User: The target is a bacterial OsmC family protein: MLEYRVAARRIDAHGSVATTKQAEVVLDTDVAGRVDAFNPAELFLASIAACMIKGVERVTPMLHFQLRGVEVTLHGVRQDSPPKMISVTYELVVDTDEDDRRLELLHTNVRKYGTISNTVAEVTHLEGVIRRKG

The starting minibinder is: QTIRERVRAVEKRADEVAKEANENEGNPEKFRALLKELKDLKAMLKDLLKQAGKEDYDFLDTAVENAEVAVGYWKEQQ

A model of the two together, with the target as the first chain:
Amino acid sequence: MLEYRVAARRIDAHGSVATTKQAEVVLDTDVAGRVDAFNPAELFLASIAACMIKGVERVTPMLHFQLRGVEVTLHGVRQDSPPKMISVTYELVVDTDEDDRRLELLHTNVRKYGTISNTVAEVTHLEGVIRRKG
Amino acid sequence: QTIRERVRAVEKRADEVAKEANENEGNPEKFRALLKELKDLKAMLKDLLKQAGKEDYDFLDTAVENAEVAVGYWKEQQ
């Protein structure tokens, strides 16, 4: 069983810092917002992006899948009342010569074994596509 | 029983094995037995693939490749 720990501390009215292991990330906890840090919604989307990219790294060796690169873009929609993320859509772009069937295999297995994507899908609409770069 | 029905039965058992593995966290002997069963199911799918006609080849190849990922994933959880 894997466990994770993160701590965060307010720095001032404009930002906070989160730490884990030997890593830090600046948090936009400014009520008015700021352009140079991820806010909570953006960090939520980034965690999904990281989950999918790590899933690609895990699954591609298991499939002997040619992986030259991967990118993902995500779009989240928040409702006002109650405030929640109701939809996340994404596009996975994989640099590879693999065919469409193998791309779908990769997509299916990245979704099946993704901790964050499985968690998010219980509470928000999570949908996306995979395509080859080029 | 059709080849697709046989594959579906194997896939159903693989899902049951995964559920049992989750329910037996912290029991390495039971976990190893479940991983062995998953490997045996993968081998069964590979044998079915050798028997596949043209019409069923992609379906069975997909099933075999899904089983490869399942085995790899559960090996990481050991």
């Amino acid at each position: 069983m894997l466990e994770y720990r993160v701590a965060a501390r307010r720095i001032d009215a404009h930002g906070s810092v989160a730490t884990t292991k030997q890593a830090e990330v600046v948090l936009d906890t400014d009520v008015a917002g700021r352009v140079d840090a991820f806010n909570p919604a953006e960090l939520f989307l980034a965690s999904i992006a990281a989950c999918m990219i790590k899933g690609v790294e895990r699954v591609t060796p298991m499939l002997h899948f040619q992986l030259r690169g991967v990118e993902v873009t995500l779009h989240g929609v928040r409702q006002d009342s109650p405030p929640k993320m109701i939809s996340v859509t994404y596009e996975l772009v994989v640099d590879t010569d693999e065919d469409d069937r193998r791309l779908e295999l990769l997509h299916t297995n990245v979704r099946k074994y993704g901790t964050i994507s499985n968690t998010v899908a219980e509470v928000t609409h999570l949908e996306g596509v995979i395509r080859r770069k080029g | 029983q059709t080849i697709r029905e046989r594959v579906r039965a194997v896939e159903k058992r693989a899902d049951e094995v995964a559920k049992e593995a989750n329910e037996n966290e912290g029991n390495p002997e039971k976990f190893r037995a479940l991983l062995k069963e998953l490997k045996d199911l993968k081998a069964m799918l590979k044998d079915l693939l050798k028997q596949a006609g043209k019409e069923d080849y992609d379906f069975l190849d997909t099933a075999v490749e899904n089983a490869e990922v399942a085995v790899g994933y559960w090996k990481e959880q050991q």

Reply: All structures and outcomes here are computational predictions rather than measurements.

User: What consequence does T62→I + E76→Y in the binder have for binding?

Reply: Predicted binding becomes weaker. On binder helix 3, T62 hydrogen-bonds to target R101 and E76 forms a salt bridge with target R58. Isoleucine only grazes the target, the tyrosine rests against target M62 instead, and binder D58 loses its contact with R101. Giving up polar partners for these arginines probably accounts for the decline.

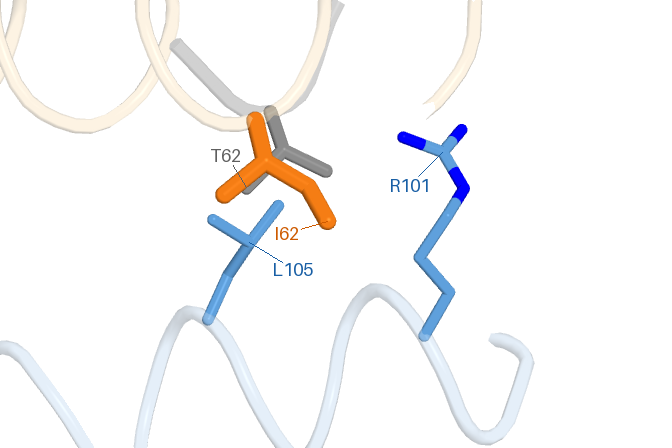
T62→I is shown near target R101 and L105, with the old side chain gray, the new one orange and target residues blue. Throughout, dashed lines are the polar contacts of just the one model drawn; a bond that most other predictions lack is treated as absent in the text.

User: How does V69→N + Y73→V look?

Reply: Very poor; predicted binding deteriorates sharply. In the parent, V69 on helix 3 nestles among target V59, M62, L63, N109 and Y113, while binder Y73 lies against Y113. The variant has no reliable bound structure. A polar amide may suit that largely hydrophobic patch badly, though either edit could be responsible.

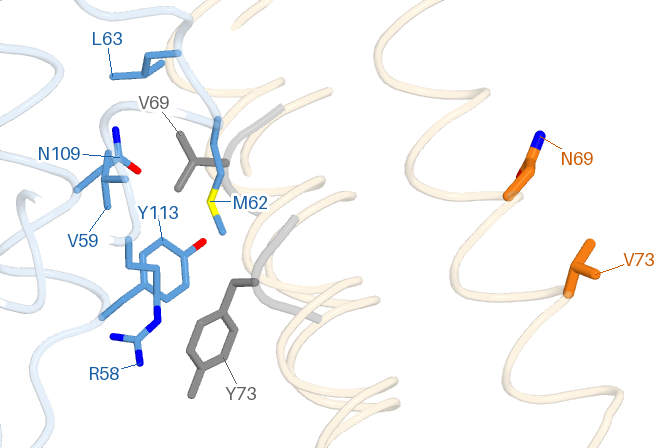
V69→N + Y73→V is overlaid on the parent's pose, beside target R58, V59, M62, L63, N109 and Y113.

User: What's the binding outcome of N66→L?

Reply: A large predicted reduction. Binder N66, midway along helix 3, hydrogen-bonds to target N109. Leucine cannot do that, and the variant finds no dependable placement, suggesting this bond helps position the helix.

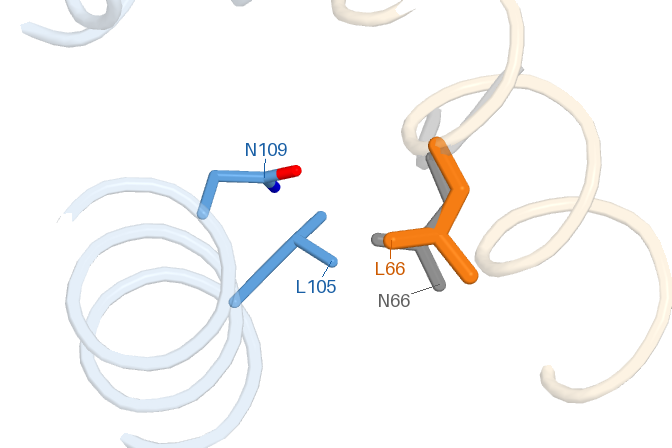
N66→L is shown with target L105 and N109.

User: Is binding impaired by T62→Q?

Reply: Yes, severely, in the prediction. Glutamine could in principle replace threonine's hydrogen bond to target R101, yet no convincing complex emerges. Polarity alone seems insufficient, and the longer side chain may fit poorly.

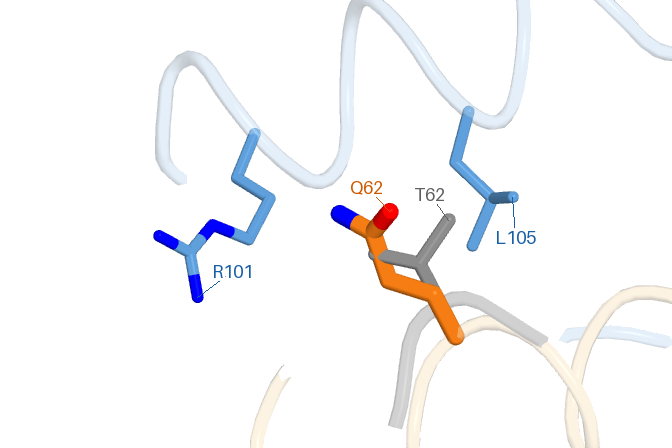
T62→Q is shown with target R101 and L105.

User: Would dropping A18→E from the panel mean missing a better binder?

Reply: Yes, keep it; it is predicted to bind better. Alanine on binder helix 1 makes no consistent contact, whereas glutamate forms a salt bridge with target K112 and a hydrogen bond with target Y113. This likely adds an anchor outside helix 3. The variant becomes the parent.

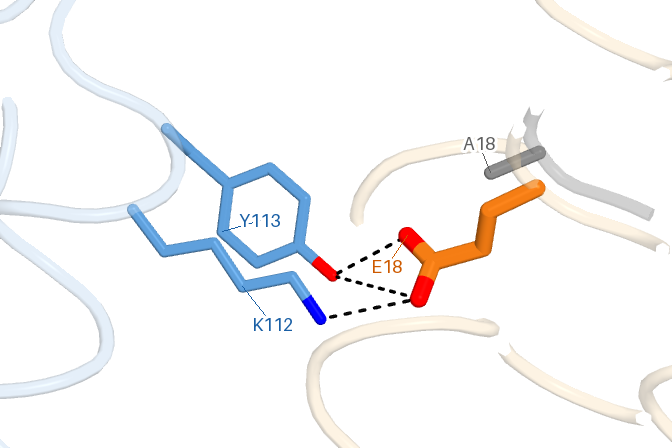
A18→E is shown with target K112 and Y113.

User: What does E18→W + D58→E do to binding?

Reply: Modelled binding becomes much weaker. Tryptophan lies against target Y113 but forfeits the hydrogen bond to it and the salt bridge to target K112. On helix 3, binder E58 still touches target R101 but lacks the salt bridge aspartate makes in the parent. Losing two charge pairs plausibly explains the drop.

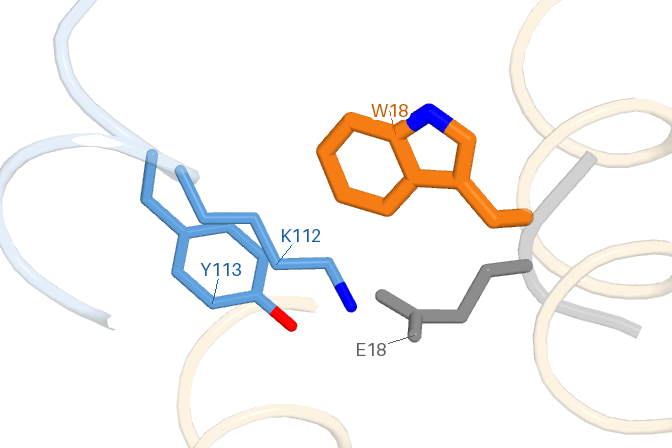
E18→W is shown with target K112 and Y113.

User: How does V69→F look for binding?

Reply: Very poor; computed binding falls steeply, and no trustworthy bound arrangement remains. Phenylalanine is still hydrophobic, so size is the likely problem: the space valine fills among target V59, M62, L63, N109 and Y113 may not admit a ring.

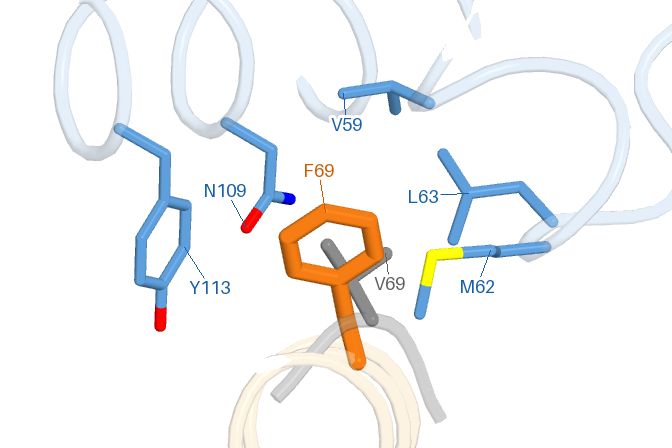
V69→F is shown with target V59, M62, L63, N109 and Y113.

User: What's the outcome of E25→K + A70→P?

Reply: A reduction in predicted binding. Lysine in the binder's loop loses glutamate's contact with target M1. Proline, like alanine, only brushes target Y113, but may distort helix 3. Contacts shift elsewhere: binder D58 leaves target R101, and binder E65 leaves target L63 and pairs with R101. Binder D15 gains a salt bridge to target K112 and binder E18 settles against Y113, apparently without compensating.

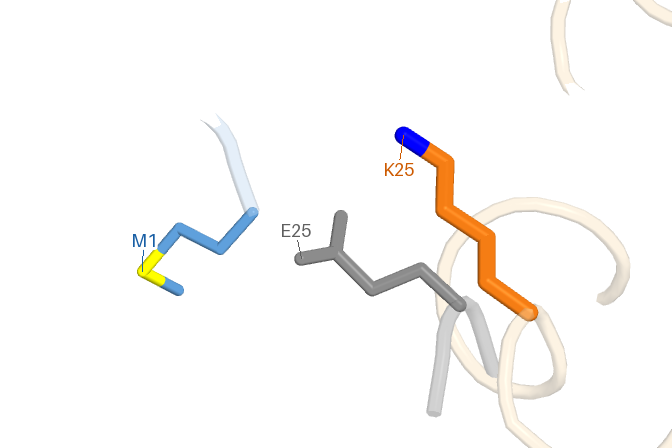
E25→K is shown with target M1.

User: Does E25→M + Y73→F impair binding?

Reply: No, it's predicted to be preserved. Methionine only skims target M1, while phenylalanine keeps tyrosine's packing against target Y113. The loop contact and the binder tyrosine's hydroxyl both seem dispensable. The parent stays unchanged.

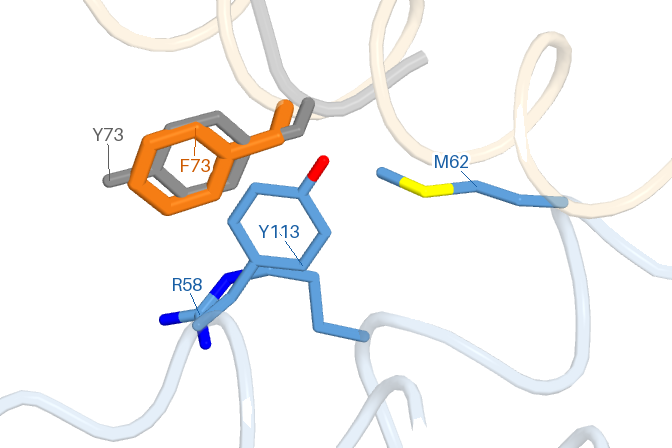
Y73→F is shown with target R58, M62 and Y113.

User: Would I miss a better binder by skipping E65→F + Y73→V?

Reply: No, expected binding is about the same, so the parent stands. On helix 3, F65 gives up the salt bridge to target R102 but retains contact with target L63 and L105. Binder V73 meets target R58 and M62 as well as Y113. Its tolerance here points toward V69→N as the main problem in round two, although the backgrounds differ.

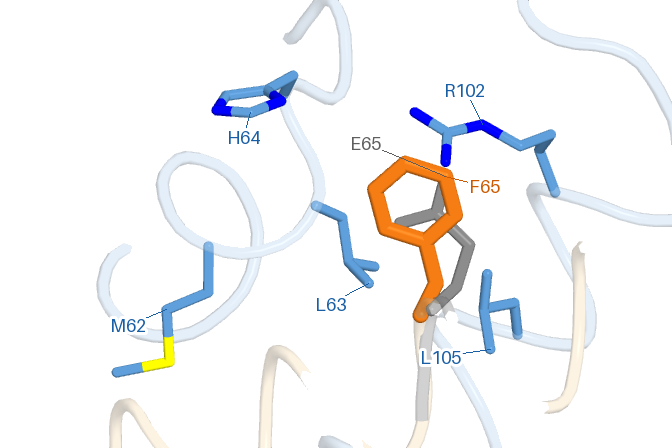
E65→F is shown with target M62, L63, H64, R102 and L105.

User: What consequence does E18→A + Y73→L have?

Reply: Predicted binding becomes far weaker, with no credible docking. Alanine cannot make glutamate's bonds to target K112 and Y113. However, the starting design has a modelled interface with A18 and differs from this variant only at 73, which implicates leucine too. Its shape may sit poorly against target Y113.

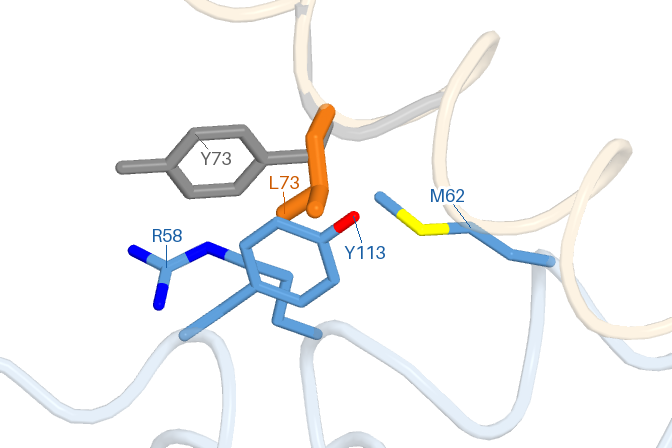
Y73→L is overlaid on the parent's pose, beside target R58, M62 and Y113.

User: How does D61→N + E65→Y look?

Reply: Unremarkable, with modelled binding unchanged. On helix 3, N61 replaces a salt bridge to target R101 with a hydrogen bond while staying packed against it. Binder Y65 keeps contact with target L63 and L105 but loses the bridge to R102. Both charges appear replaceable when packing persists. Neither edit carries forward.

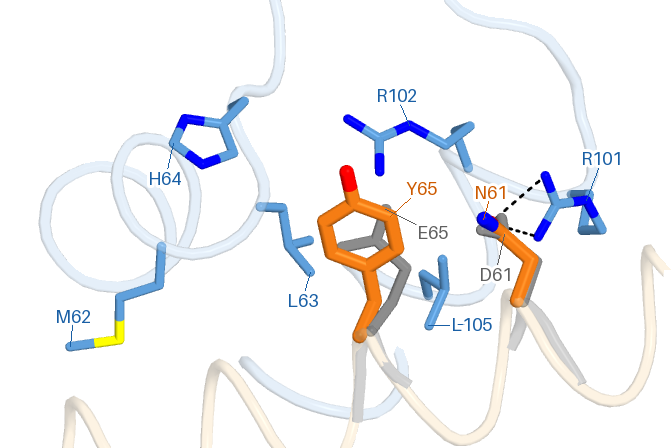
D61→N + E65→Y is shown with target M62, L63, H64, R101, R102 and L105.

User: What's the binding outcome of L60→V + E65→L?

Reply: A predicted improvement, and both edits enter the parent. Binder position 60, on helix 3, has no consistent target contact before or after. L65 sacrifices the salt bridge to target R102 and lies against target L63 and L105. Leucine plausibly suits those hydrophobic neighbours better than glutamate does, but an indirect contribution from V60 cannot be excluded.

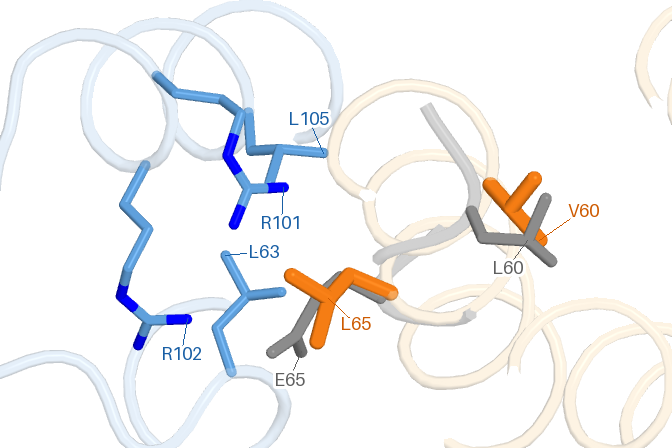
L60→V + E65→L is shown with target L63, R101, R102 and L105.

User: Is binding impaired by E18→Q + D61→E?

Reply: Yes, it's predicted to be impaired. Glutamine keeps the hydrogen bond to target Y113 but has no charge to pair with target K112. Binder E61 retains the salt bridge to target R101 without aspartate's packing. Binder T62 also loses contact with target L105, while binder D58 gains a backbone hydrogen bond to R101. Either edit could contribute.

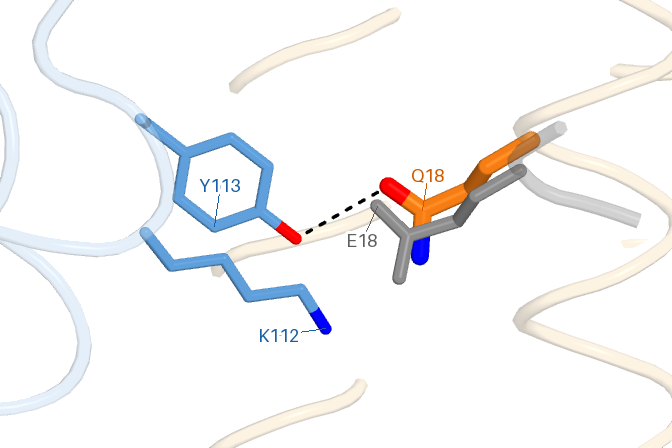
E18→Q is shown with target K112 and Y113.

User: Would leaving out L65→I + E68→D mean missing a better binder?

Reply: No, drop it; predicted binding declines greatly. Isoleucine reaches target L105 but no longer L63, while position 68 on binder helix 3 still only grazes target M62. Binder D58 loses its salt bridge to target R101, and binder V69 its contact with target V59. Isoleucine's branching near the backbone, or aspartate's lower helix propensity, may unsettle the helix's fit.

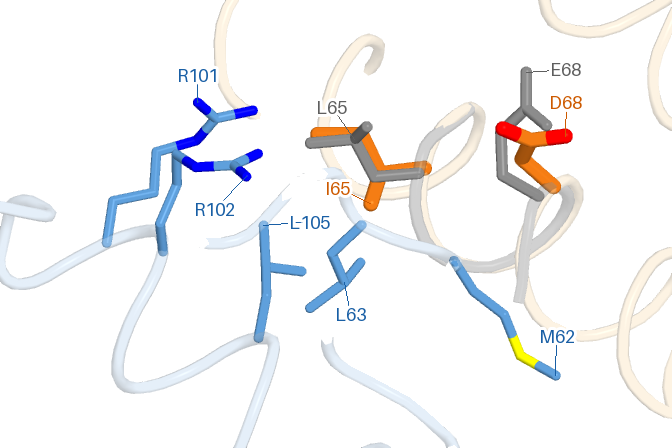
L65→I + E68→D is shown with target M62, L63, R101, R102 and L105.

User: What does D61→S + E68→D do to binding?

Reply: Computed binding becomes weaker. Serine hydrogen-bonds to target R101 but lacks aspartate's packing and salt bridge, and D68 remains marginal to target M62. Asparagine at 61 retains that packing, which may explain its better tolerance. Binder D58 loses its bridge to R101 in both rounds containing E68→D, so the shared edit may matter too.

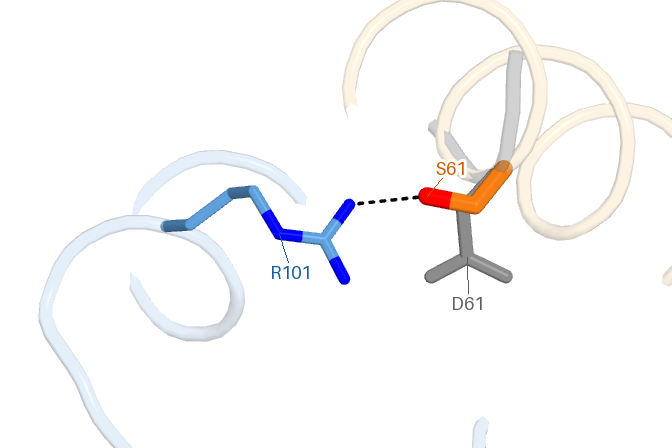
D61→S is shown with target R101.

User: How does E25→W + Y73→Q look?

Reply: Poor; predicted binding deteriorates. Tryptophan rests against target M1, which the parent's glutamate hardly reaches, and glutamine still meets target Y113. These contacts don't explain the decline.

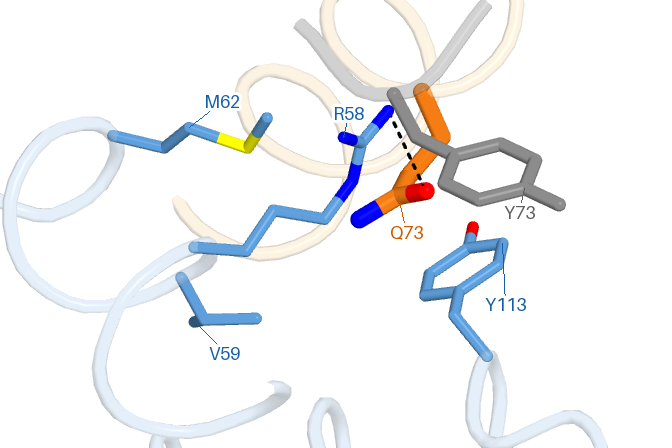
Y73→Q is shown with target R58, V59, M62 and Y113.

User: What's the outcome of T62→N + E68→V?

Reply: An improvement in predicted binding, and both edits are kept. Asparagine preserves threonine's hydrogen bond to target R101 and contact with target L105, and adds packing against R101. Valine, like glutamate, only brushes target M62. A short amide may fit where glutamine's longer one does not, but this round cannot separate the two edits.

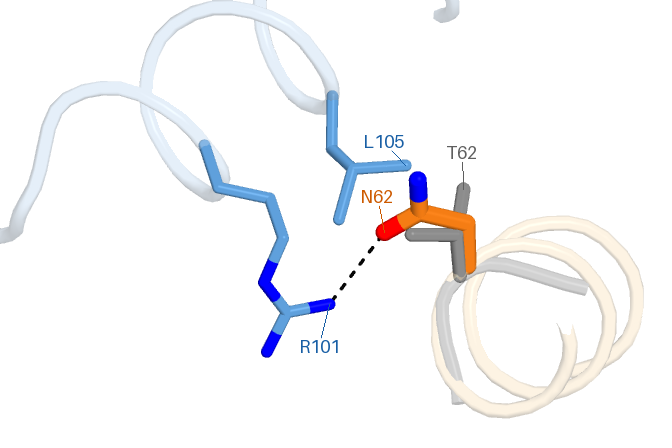
T62→N is shown with target R101 and L105.

User: Which design is best overall?

Reply: The one carrying A18→E + L60→V + T62→N + E65→L + E68→V. Its interface is confidently modelled, and it is predicted to bind far better than the start: QTIRERVRAVEKRADEVEKEANENEGNPEKFRALLKELKDLKAMLKDLLKQAGKEDYDFVDNAVLNAVVAVGYWKEQQ

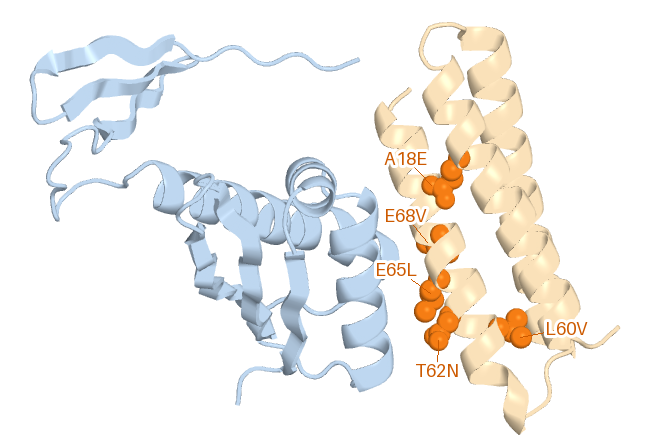
The final complex shows the target in pale blue and the binder in pale orange, with side chains differing from the start as orange spheres.

User: What does this target want from a binder?

Reply: The predictions favor a helix with a hydrophobic centre and polar anchors. Compact binder V69 fills the patch around target V59, M62 and L63, binder L65 spans target L63 and L105, and binder N66 hydrogen-bonds to target N109. At binder 73, tyrosine meets target Y113, with phenylalanine or valine tolerated in the pairs tried.

They also favor acidic partners for the target's basic residues: binder E18 for K112, D58 and D61 for R101, and E76 for R58. A short hydrogen-bonding side chain at binder 62 supports the grip on R101.

Single edits argue against phenylalanine at binder 69, leucine at 66 and glutamine at 62. Less certainly, paired edits argue against removing the charge at 18, asparagine at 69, isoleucine at 65, aspartate at 68, leucine or glutamine at 73, and proline within helix 3.